# Computed Optimisation of an Antibody Fv against a Tetratricopeptide Repeat Protein

## The starting design

The target was a tetratricopeptide repeat-containing protein from *Caloramator quimbayensis*, possibly one domain of it. The binder was an antibody Fv, a paired VH and VL. Residues are numbered sequentially along each chain, not by an antibody scheme.

Target sequence: MSFSCFNLALKLNWKEKNKSISRDYIEERLSRLYIVLGEYDKAINLLIKYRNNKNYINNAAKSYIFRTLNLAEELKNVS

Starting binder: VH: EVQLQESGPSLVKPSQTLSLTCSVTGDSISRGRWSWIRKFPGNKLEYMGYIGLLGATYYHPSLKSRISITRDTSKNQHYLQLSSVTTEDTATYYCANGDGKYWGEGTLVTVSA VL: DIVLTQSPATLSVTPGDSVSLSCRASQSLGYSLHWYQQKSHESPRLLIKYAFDRVSGIPSRFSGSGSGTDFTLSINSVETEDFGMYFCQQSFSRPRTFGGGTKLEIK

Here is the predicted structure of the unmutated complex.
């Protein structure tokens, strides 16, 4: 799945308010693609806001978002 | 606990090569990025470059023709060489890990005739 | 090169005061702005990464905010050990660059 498809999905999700696909899910998937490409700062920049208490996400989303964010930070630190 | 320590001469003559060693304990330098930063008189900081995964390097463009960062993973050390120094290279030199959490104590290098 | 402009250059305060230090970038950084403290004769110490993410072990009186081009480091109730230099640093674009620093000194 290309970056263009993910970016379009973010725009469509925002405009249509699609409840079955949330913004945090799309951002997490795009962050994974940045990790694969070695673009760790871009991956972190997508997800770091969810560490701020002002940005609610549910408990299930917290689990995979923080897992991906922590992975990006670890990979940046070691690469 | 990760610790870094710079070593090398404190006085270098113009036109010579400045050579510094960073000794790392508490982590393997084969993993991650290891950086050199310098602080000029007047509190100006400059990120000089780093060595990272598989020995790939990045250098500040203004230094690219004069700088070399290398490593010896068996000694857990990385090194800075800066050739053709002038008095403008007088600074405190620091080594650090890639995310900036761990820094050496710094070593003042004066370039003077 | 991305220029980081820190203001004010010097803050003179009494322990117990609360202060805010500004860092302004010449172009958007997203959240890729980090804050360091450097006391006399010490190495820099990372306080805040990615604008607001306080590093483990840093006291909660330090907090960061902002994104894009305008960033703030706040210190609530300054303690005597807080005096020294504060630098912002960006990792958004090569070369990585530092701001000129803000000196926090006792009044």
């Amino acid at each position: 799945m290309s970056f263009s498809c993910f970016n379009l999905a973010l725009k469509l999700n925002w405009k249509e308010k699609n409840k079955s696909i949330s913004r945090d899910y799309i951002e997490e998937r795009l962050s994974r693609l940045y990790i694969v490409l070695g673009e760790y700062d871009k991956a972190i920049n997508l997800l770091i806001k969810y560490r701020n208490n002002k940005n609610y996400i549910n408990n299930a989303a917290k689990s995979y978002i923080f897992r991906t964010l922590n992975l990006a930070e670890e990979l940046k630190n070691v690469s | 606990e990760v610790q870094l320590q710079e070593s090398g001469p404190s006085l270098v003559k113009p036109s010579q090569t400045l050579s510094l060693t960073c000794s790392v304990t508490g982590d393997s330098i084969s993993r991650g990025r290891w950086s050199w930063i310098r602080k000029f008189p007047g509190n100006k900081l400059e990120y000089m470059g780093y060595i990272g995964l598989l020995g790939a390097t990045y250098y500040h463009p203004s230094l690219k023709s004069r700088i070399s960062i290398t490593r010896d993973t068996s000694k857990n050390q990385h090194y800075l060489q800066l050739s053709s120094v002038t008095t403008e290279d007088t600074a405190t030199y620091y080594c650090a890990n890639g995310d900036g959490k761990y820094w050496g104590e710094g070593t003042l290098v004066t370039v003077s005739a | 090169d991305i220029v980081l402009t820190q203001s004010p250059a010097t803050l003179s305060v009494t322990p117990g005061d609360s202060v805010s230090l500004s860092c302004r970038a010449s172009q958007s950084l997203g959240y890729s702005l980090h804050w360091y403290q450097q006391k006399s004769h010490e190495s820099p110490r990372l306080l805040i990464k990615y604008a607001f993410d306080r590093v483990s072990g840093i006291p909660s009186r330090f907090s960061g905010s902002g994104s894009g081009t305008d960033f703030t480091l706040s210190i609530n109730s300054v303690e005597t050990e807080d005096f020294g230099m504060y630098f912002c640093q960006q990792s958004f674009s090569r070369p990585r660059t530092f701001g000129g620093g803000t000196k926090l000194e006792i009044k």

Every structure and every verdict on binding below was computed by prediction; none was measured.

In the starting model, the two chains divided the target between them. VH sat over its C-terminal end. There the backbone of G32 hydrogen-bonded with that of V78, R33 lay near the like-charged K76 while its side chain reached the backbone of S79, and L53 packed against S79. VL covered the helical stretch from D41 to N52 and reached across to E73. Its Y50 hydrogen-bonded to D41 and K76 and rested on I44 and I48. Y31 and F52 added aromatic packing, S32 hydrogen-bonded to N45, and K49 and D53 formed salt bridges with E73 and R51 respectively.

## Trial 1: VH R31Q with VL S32Y, Y50L and R96Y

This trial combined VH R31Q with VL S32Y, Y50L and R96Y. Computed binding went down by a large margin, and the starting design remained the running best. The model did not place the variant's contacts reliably, so only the old ones can be discussed. VL Y50 had joined D41 and K76 by hydrogen bonds while packing on I44 and I48. Leucine could keep some of that packing but cannot hydrogen-bond through its side chain, which may have contributed. The other three replacements cannot be separated from it.

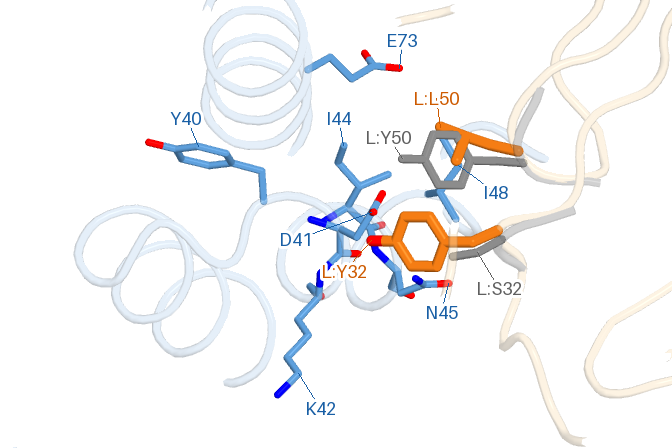
VL Y50L and S32Y near target residues D41, I44, N45 and I48, with the variant laid onto the earlier pose; the old side chains are gray, the new ones orange and the target's residues blue. Throughout, dashed lines are the polar contacts of just the one model drawn; a bond that most other predictions lack is treated as absent in the text.

## Trial 2: VL Y31H, S32V and F52W

Three VL replacements, Y31H, S32V and F52W, were made together, and the modelled interaction got weaker. The running best was unchanged. Before the edits, Y31 packed on I48 and hydrogen-bonded to N45 through its backbone, S32 also hydrogen-bonded to N45, and F52 lay across I48, K49, R51 and N52. The new contacts were not predicted with confidence. One likely cost is at position 32, since valine's side chain cannot form a hydrogen bond with N45, but the trial does not isolate it.

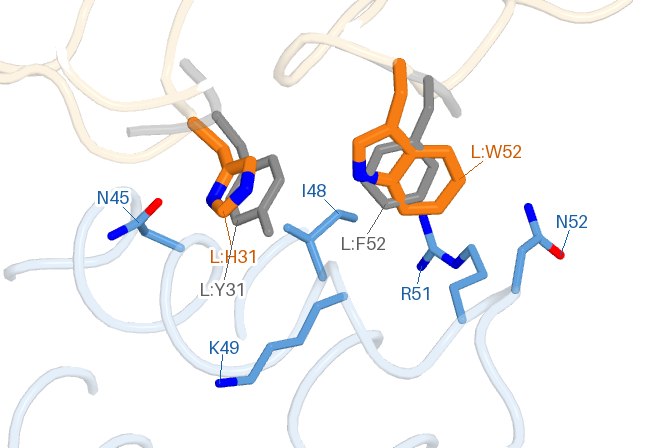
VL F52W and Y31H near target residues N45, I48, K49, R51 and N52.

## Trial 3: VL Y50E

VL Y50E was tested alone and was computed to be strongly unfavorable, leaving the running best in place. Here the loss belongs to a single position. The tyrosine had bridged D41 and K76 and covered I44 and I48. No dependable pose shows what glutamate did instead, but its negative charge would probably sit poorly beside D41 and the two isoleucines, even with K76 nearby.

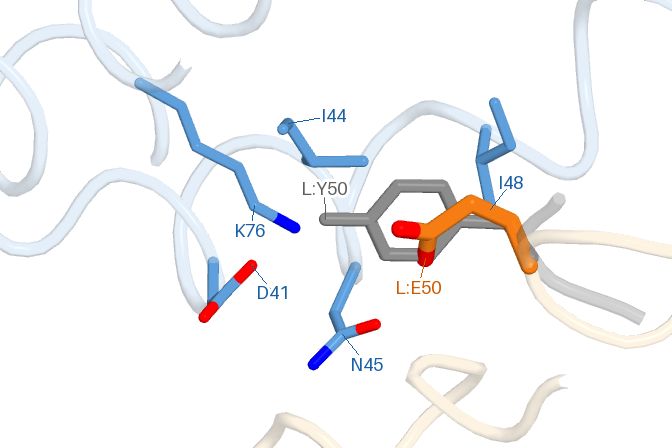
VL Y50E near target residues D41, I44, N45, I48 and K76.

## Trial 4: VH R33S with VL Y31H and K49H

VH R33S was joined by VL Y31H and K49H. This set was inferior by the score, and none of it was carried forward. In the running best, VH R33 contacted S79, VL Y31 contacted N45 and I48, and VL K49 held a salt bridge with E73 despite lying near the like-charged R51. The variant's own contacts were too uncertain to read. Histidine is mostly uncharged at neutral pH, so a weaker attraction to E73 is one plausible contributor among the three changes.

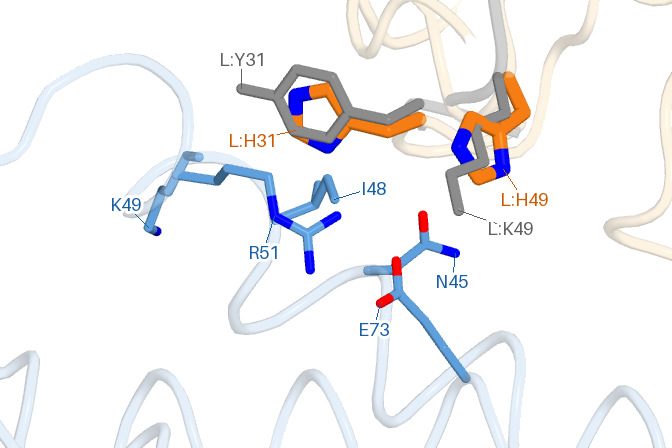
VL Y31H and K49H near target residues N45, I48, K49, R51 and E73.

## Trial 5: VH R31K

VH R31K, made alone, left predicted binding essentially unchanged, and the arginine was kept. Both side chains are positively charged, and each made only slight contact with V78. The similar chemistry and the marginal position probably account for the flat result.

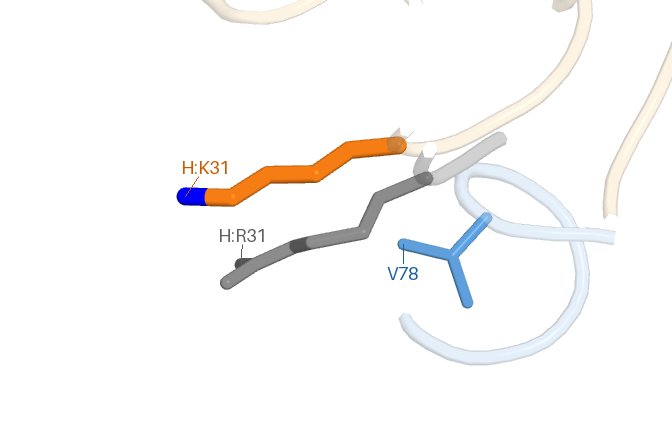
VH R31K near target residue V78.

## Trial 6: VH R31K with VL L29E, Y31F and S91V

VH R31K returned, now with VL L29E, Y31F and S91V. The combination was predicted to impair binding, so the running best stood. R31K had been neutral alone, which directs suspicion to the VL changes without choosing among them. L29 had lightly touched N45, Y31 had contacted N45 and I48, and S91 had grazed D41 and K76. With no trustworthy new pose, the most that can be inferred is that a charged glutamate may be a poor substitute for the greasy L29.

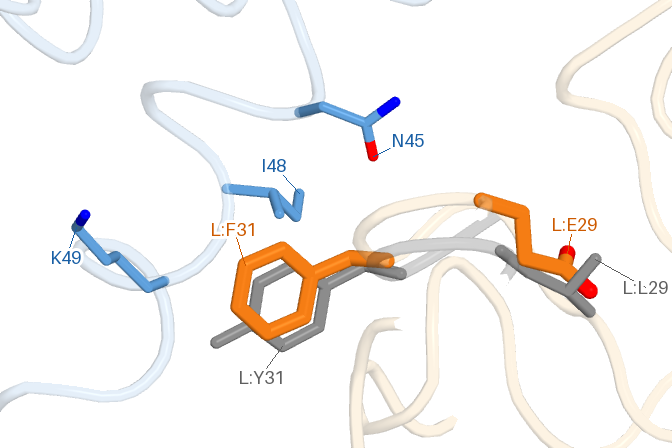
VL Y31F and L29E near target residues N45, I48 and K49.

## Trial 7: VH G32S, R33K and D99S with VL L29I

VH G32S, R33K and D99S were combined with VL L29I. The modelled interaction got stronger, and all four replacements entered the running best. S32 gave up the backbone hydrogen bond that G32 had shared with V78, keeping only a light touch on N77. K33 exchanged the arginine's contacts with S79 for a side-chain hydrogen bond to the backbone of K76 and packing on N77. Positions 99 and 29 still made only slight contact with N77 and N45. The slimmer lysine may suit this end of the target better, though the gain belongs to the set as a whole.

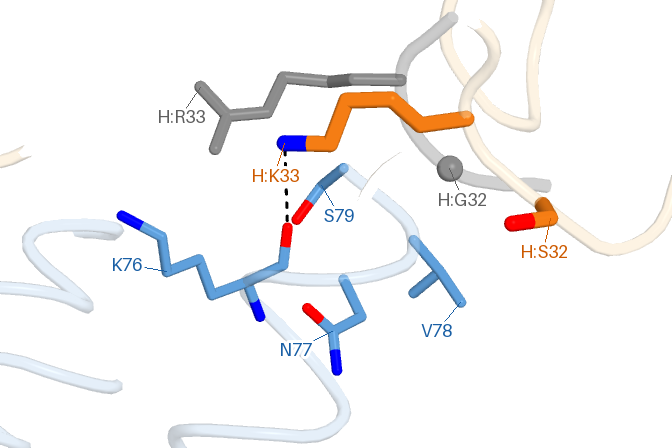
VH R33K and G32S near target residues K76, N77, V78 and S79.

## Trial 8: VH Y50H

VH Y50H was a lone replacement, and computed binding went up by a large margin. H50 joined the running best. Its own contact hardly changed: like the tyrosine, it only brushed S79. Elsewhere, VL Y50 gained a hydrogen bond to K76. Histidine is smaller than tyrosine and may have let the chains settle slightly differently, but the listed contacts do not explain so large a gain.

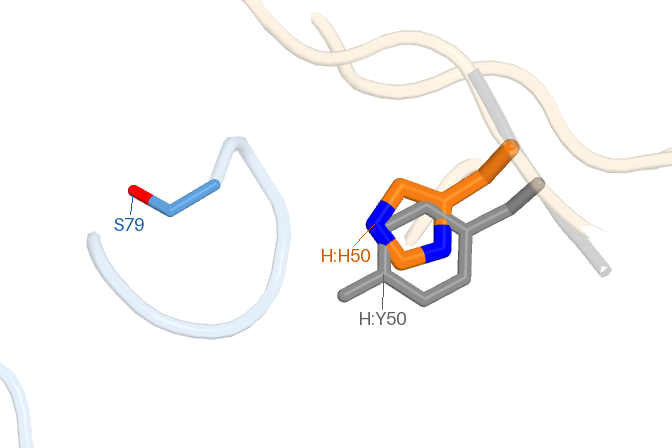
VH Y50H near target residue S79.

## Trial 9: VH H50Y with VL Y31N and Y50A

VH H50Y, which restored the original tyrosine, was tried with VL Y31N and Y50A. The trio was far inferior by the score, and H50 stayed. VL Y50 had been hydrogen-bonded to D41 and K76 and packed on D41, I44 and I48; VL Y31 had contacted N45 and I48. The replacements' contacts could not be assigned confidently. Alanine has neither ring nor hydroxyl, so Y50A would be expected to forfeit most of that contact, although the other two changes may also have cost something.

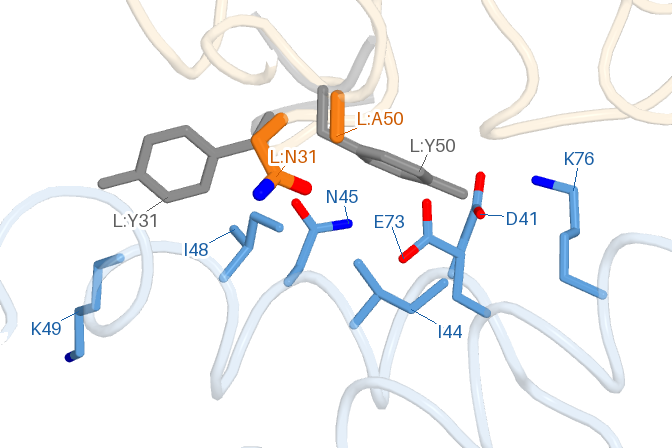
VL Y50A and Y31N near target residues D41, I44, N45, I48 and K76, with the variant laid onto the earlier pose.

## Trial 10: VH S32E

VH S32E was tested alone and was predicted to impair binding; S32 was retained. Glutamate touched N77 and V78 as lightly as serine had, and VL Y31 even gained packing on K49. The contacts therefore do not account for the loss. All that can be said is that a larger, negatively charged side chain was disfavored here.

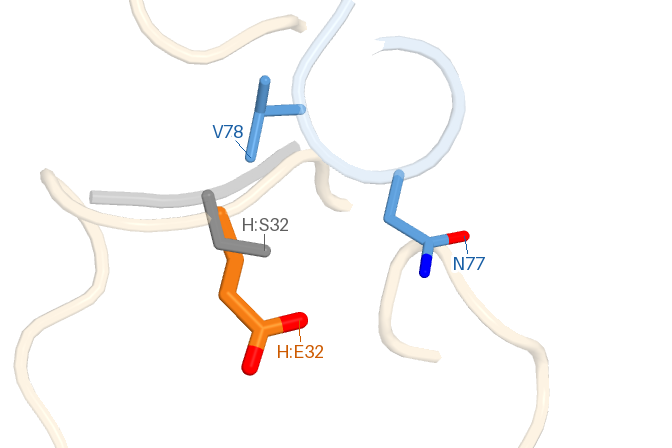
VH S32E near target residues N77 and V78.

## Trial 11: VH S32A and L53V with VL Y31L

VH S32A and L53V were made alongside VL Y31L. The result was computed to be highly unfavorable, and the running best did not change. At VH, A32 kept the light contacts with N77 and V78, and V53 kept both its backbone hydrogen bond with V78 and its packing there. At VL, L31 retained the backbone hydrogen bond to N45 but lost the packing on I48. Nearby, F52 gained packing on K49 and D53 on I48. Loss of the aromatic ring at VL 31 may have mattered, but the trial does not prove it.

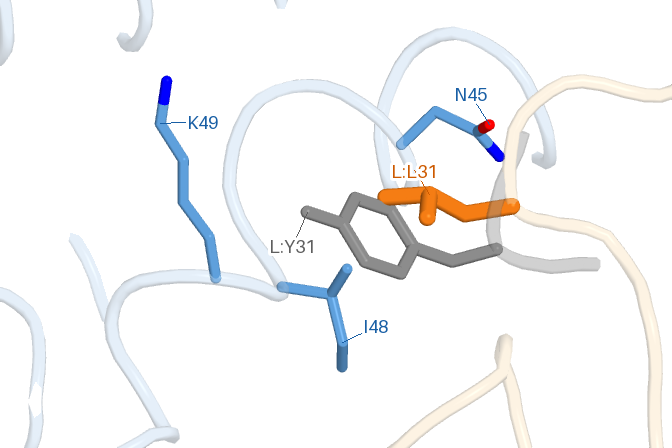
VL Y31L near target residues N45, I48 and K49.

## Trial 12: VH K33L and S99H with VL S32Q and K49E

VH K33L and S99H were paired with VL S32Q and K49E. Predicted binding fell sharply, and no replacement was kept. K33 had hydrogen-bonded to the backbones of K76 and N77 and packed on N77, V78 and S79. In VL, S32 had bonded to D41 and N45, and K49 to E73. The new arrangement was not resolved reliably. Leucine's side chain cannot replace lysine's hydrogen bond to K76, a probable cost, though not one that can be separated from the rest.

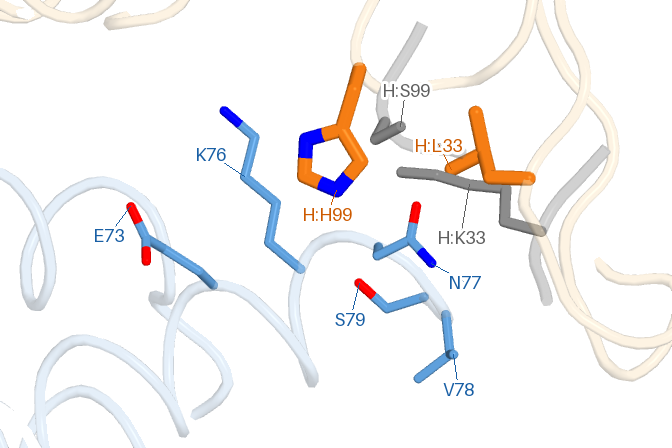
VH K33L and S99H near target residues E73, K76, N77, V78 and S79.

## Trial 13: VH H50L

VH H50L stood alone, and the modelled interaction got much weaker; H50 was kept. Leucine held no lasting contact with the target. The disturbance spread to K33, which lost its hydrogen bonds with K76 and N77 and its packing on N77, while L53 gained packing on S79. Leucine lacks histidine's polar ring, which may be why it failed to support this arrangement.

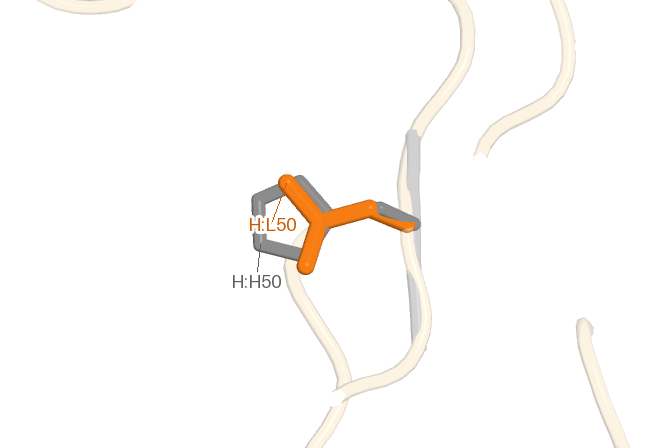
VH H50L, with the old binder laid onto the new pose; no target residue lies close enough to be drawn.

## Trial 14: VH W34Y

VH W34Y, also a single replacement, made no appreciable difference to computed binding, and W34 was retained. Neither aromatic side chain had a steady contact with the target, which probably explains the tolerance.

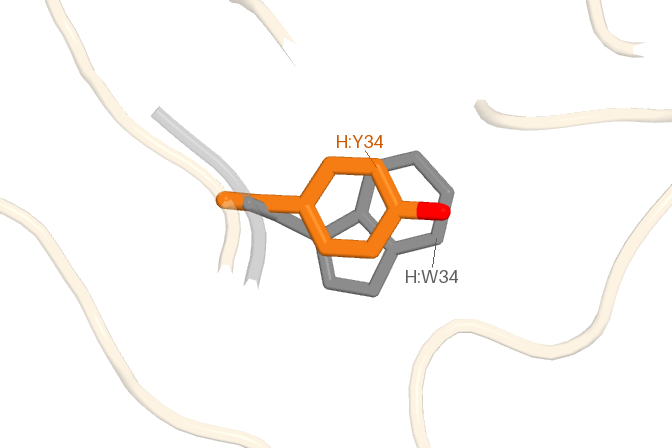
VH W34Y; no target residue lies close enough to be drawn.

## Trial 15: VH H50Y, G52S and G100Q

VH H50Y came back, this time with G52S and G100Q. The set was predicted to improve binding, and all three became part of the running best. Y50 and S52 now packed on S79, where H50 had only brushed it and G52 had lightly touched V78. K33 added a side-chain hydrogen bond to the backbone of S79, while Q100, like G100, made no steady contact. Fuller coverage of S79 is a reasonable explanation, but the share due to each replacement is unknown.

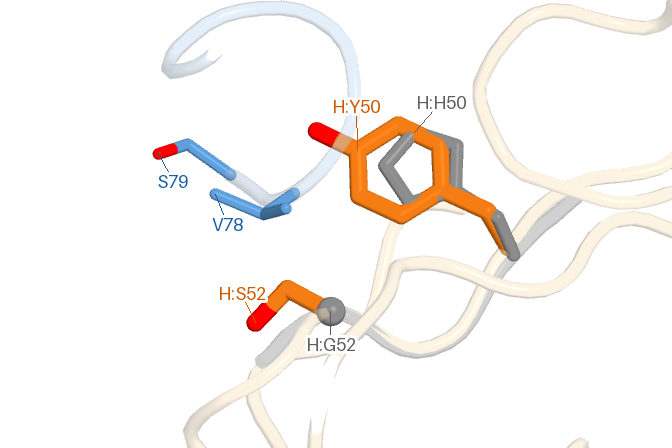
VH G52S and H50Y near target residues V78 and S79.

## Trial 16: VH L53F and G98K with VL Y31F

VH L53F and G98K were combined with VL Y31F. Computed binding went down by a large margin, and the running best was left intact. F53 kept L53's contacts with V78 and added S79, K98 packed on N77, and F31 kept the contacts with N45 and I48 while adding K49. Against these gains, VH K33 lost its packing on N77 and V78. The bulkier VH side chains may have displaced it, though the trial cannot say which did.

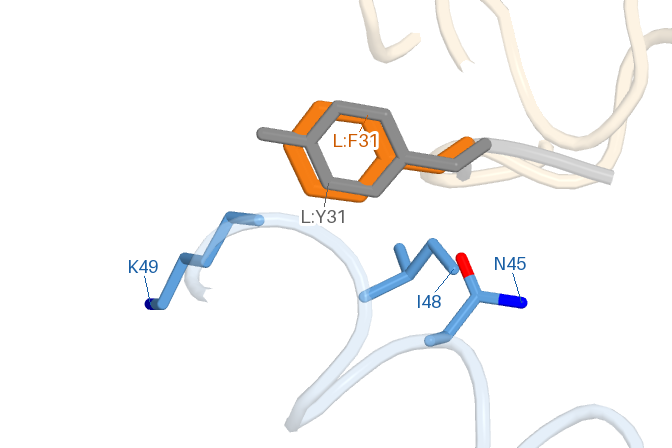
VL Y31F near target residues N45, I48 and K49.

## The final design

The overall best was the design from trial 15, computed to be far superior to the start. It carried VH G32S, R33K, G52S, D99S and G100Q, with VL L29I; VH 50 had returned to tyrosine. Its predicted interface is only moderately confident.

Final binder: VH: EVQLQESGPSLVKPSQTLSLTCSVTGDSISRSKWSWIRKFPGNKLEYMGYISLLGATYYHPSLKSRISITRDTSKNQHYLQLSSVTTEDTATYYCANGSQKYWGEGTLVTVSA VL: DIVLTQSPATLSVTPGDSVSLSCRASQSIGYSLHWYQQKSHESPRLLIKYAFDRVSGIPSRFSGSGSGTDFTLSINSVETEDFGMYFCQQSFSRPRTFGGGTKLEIK

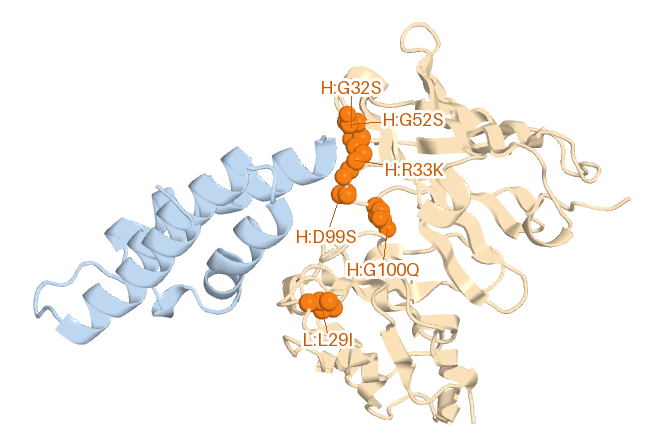
The whole final complex, with the target pale blue, the binder pale orange and the side chains that differ from the start shown as orange spheres.

## What this target wants from a binder

The predictions favor a VL surface that combines aromatic packing with hydrogen bonds. The clearest case is VL Y50, which meets D41, K76, I44 and I48: glutamate alone was strongly disfavored, and leucine and alanine appeared only in losing sets. VL Y31 is best left as tyrosine, and S32 as a small polar residue facing N45, although every change at either came with others. The same doubt applies to VL K49, whose positive charge pairs with E73. VL D53, paired with R51, was never varied.

At the target's C-terminal end, the predictions favor lysine at VH 33, where it can hydrogen-bond to the backbones of K76, N77 and S79; serine and leucine there featured only in losing combinations. VH 50 suits a polar aromatic residue. Histidine helped greatly on its own, tyrosine succeeded alongside S52 and Q100, and leucine was strongly disfavored. Small serines at VH 32 and 52 were accepted within improving sets, whereas glutamate at 32 was not favored.

VH 31 and 34 tolerated the conservative changes tested, so they offer little leverage. The main things to avoid are an acidic side chain at VL 50, a purely greasy one at VH 50, and changes that pull VH K33 away from the target's end.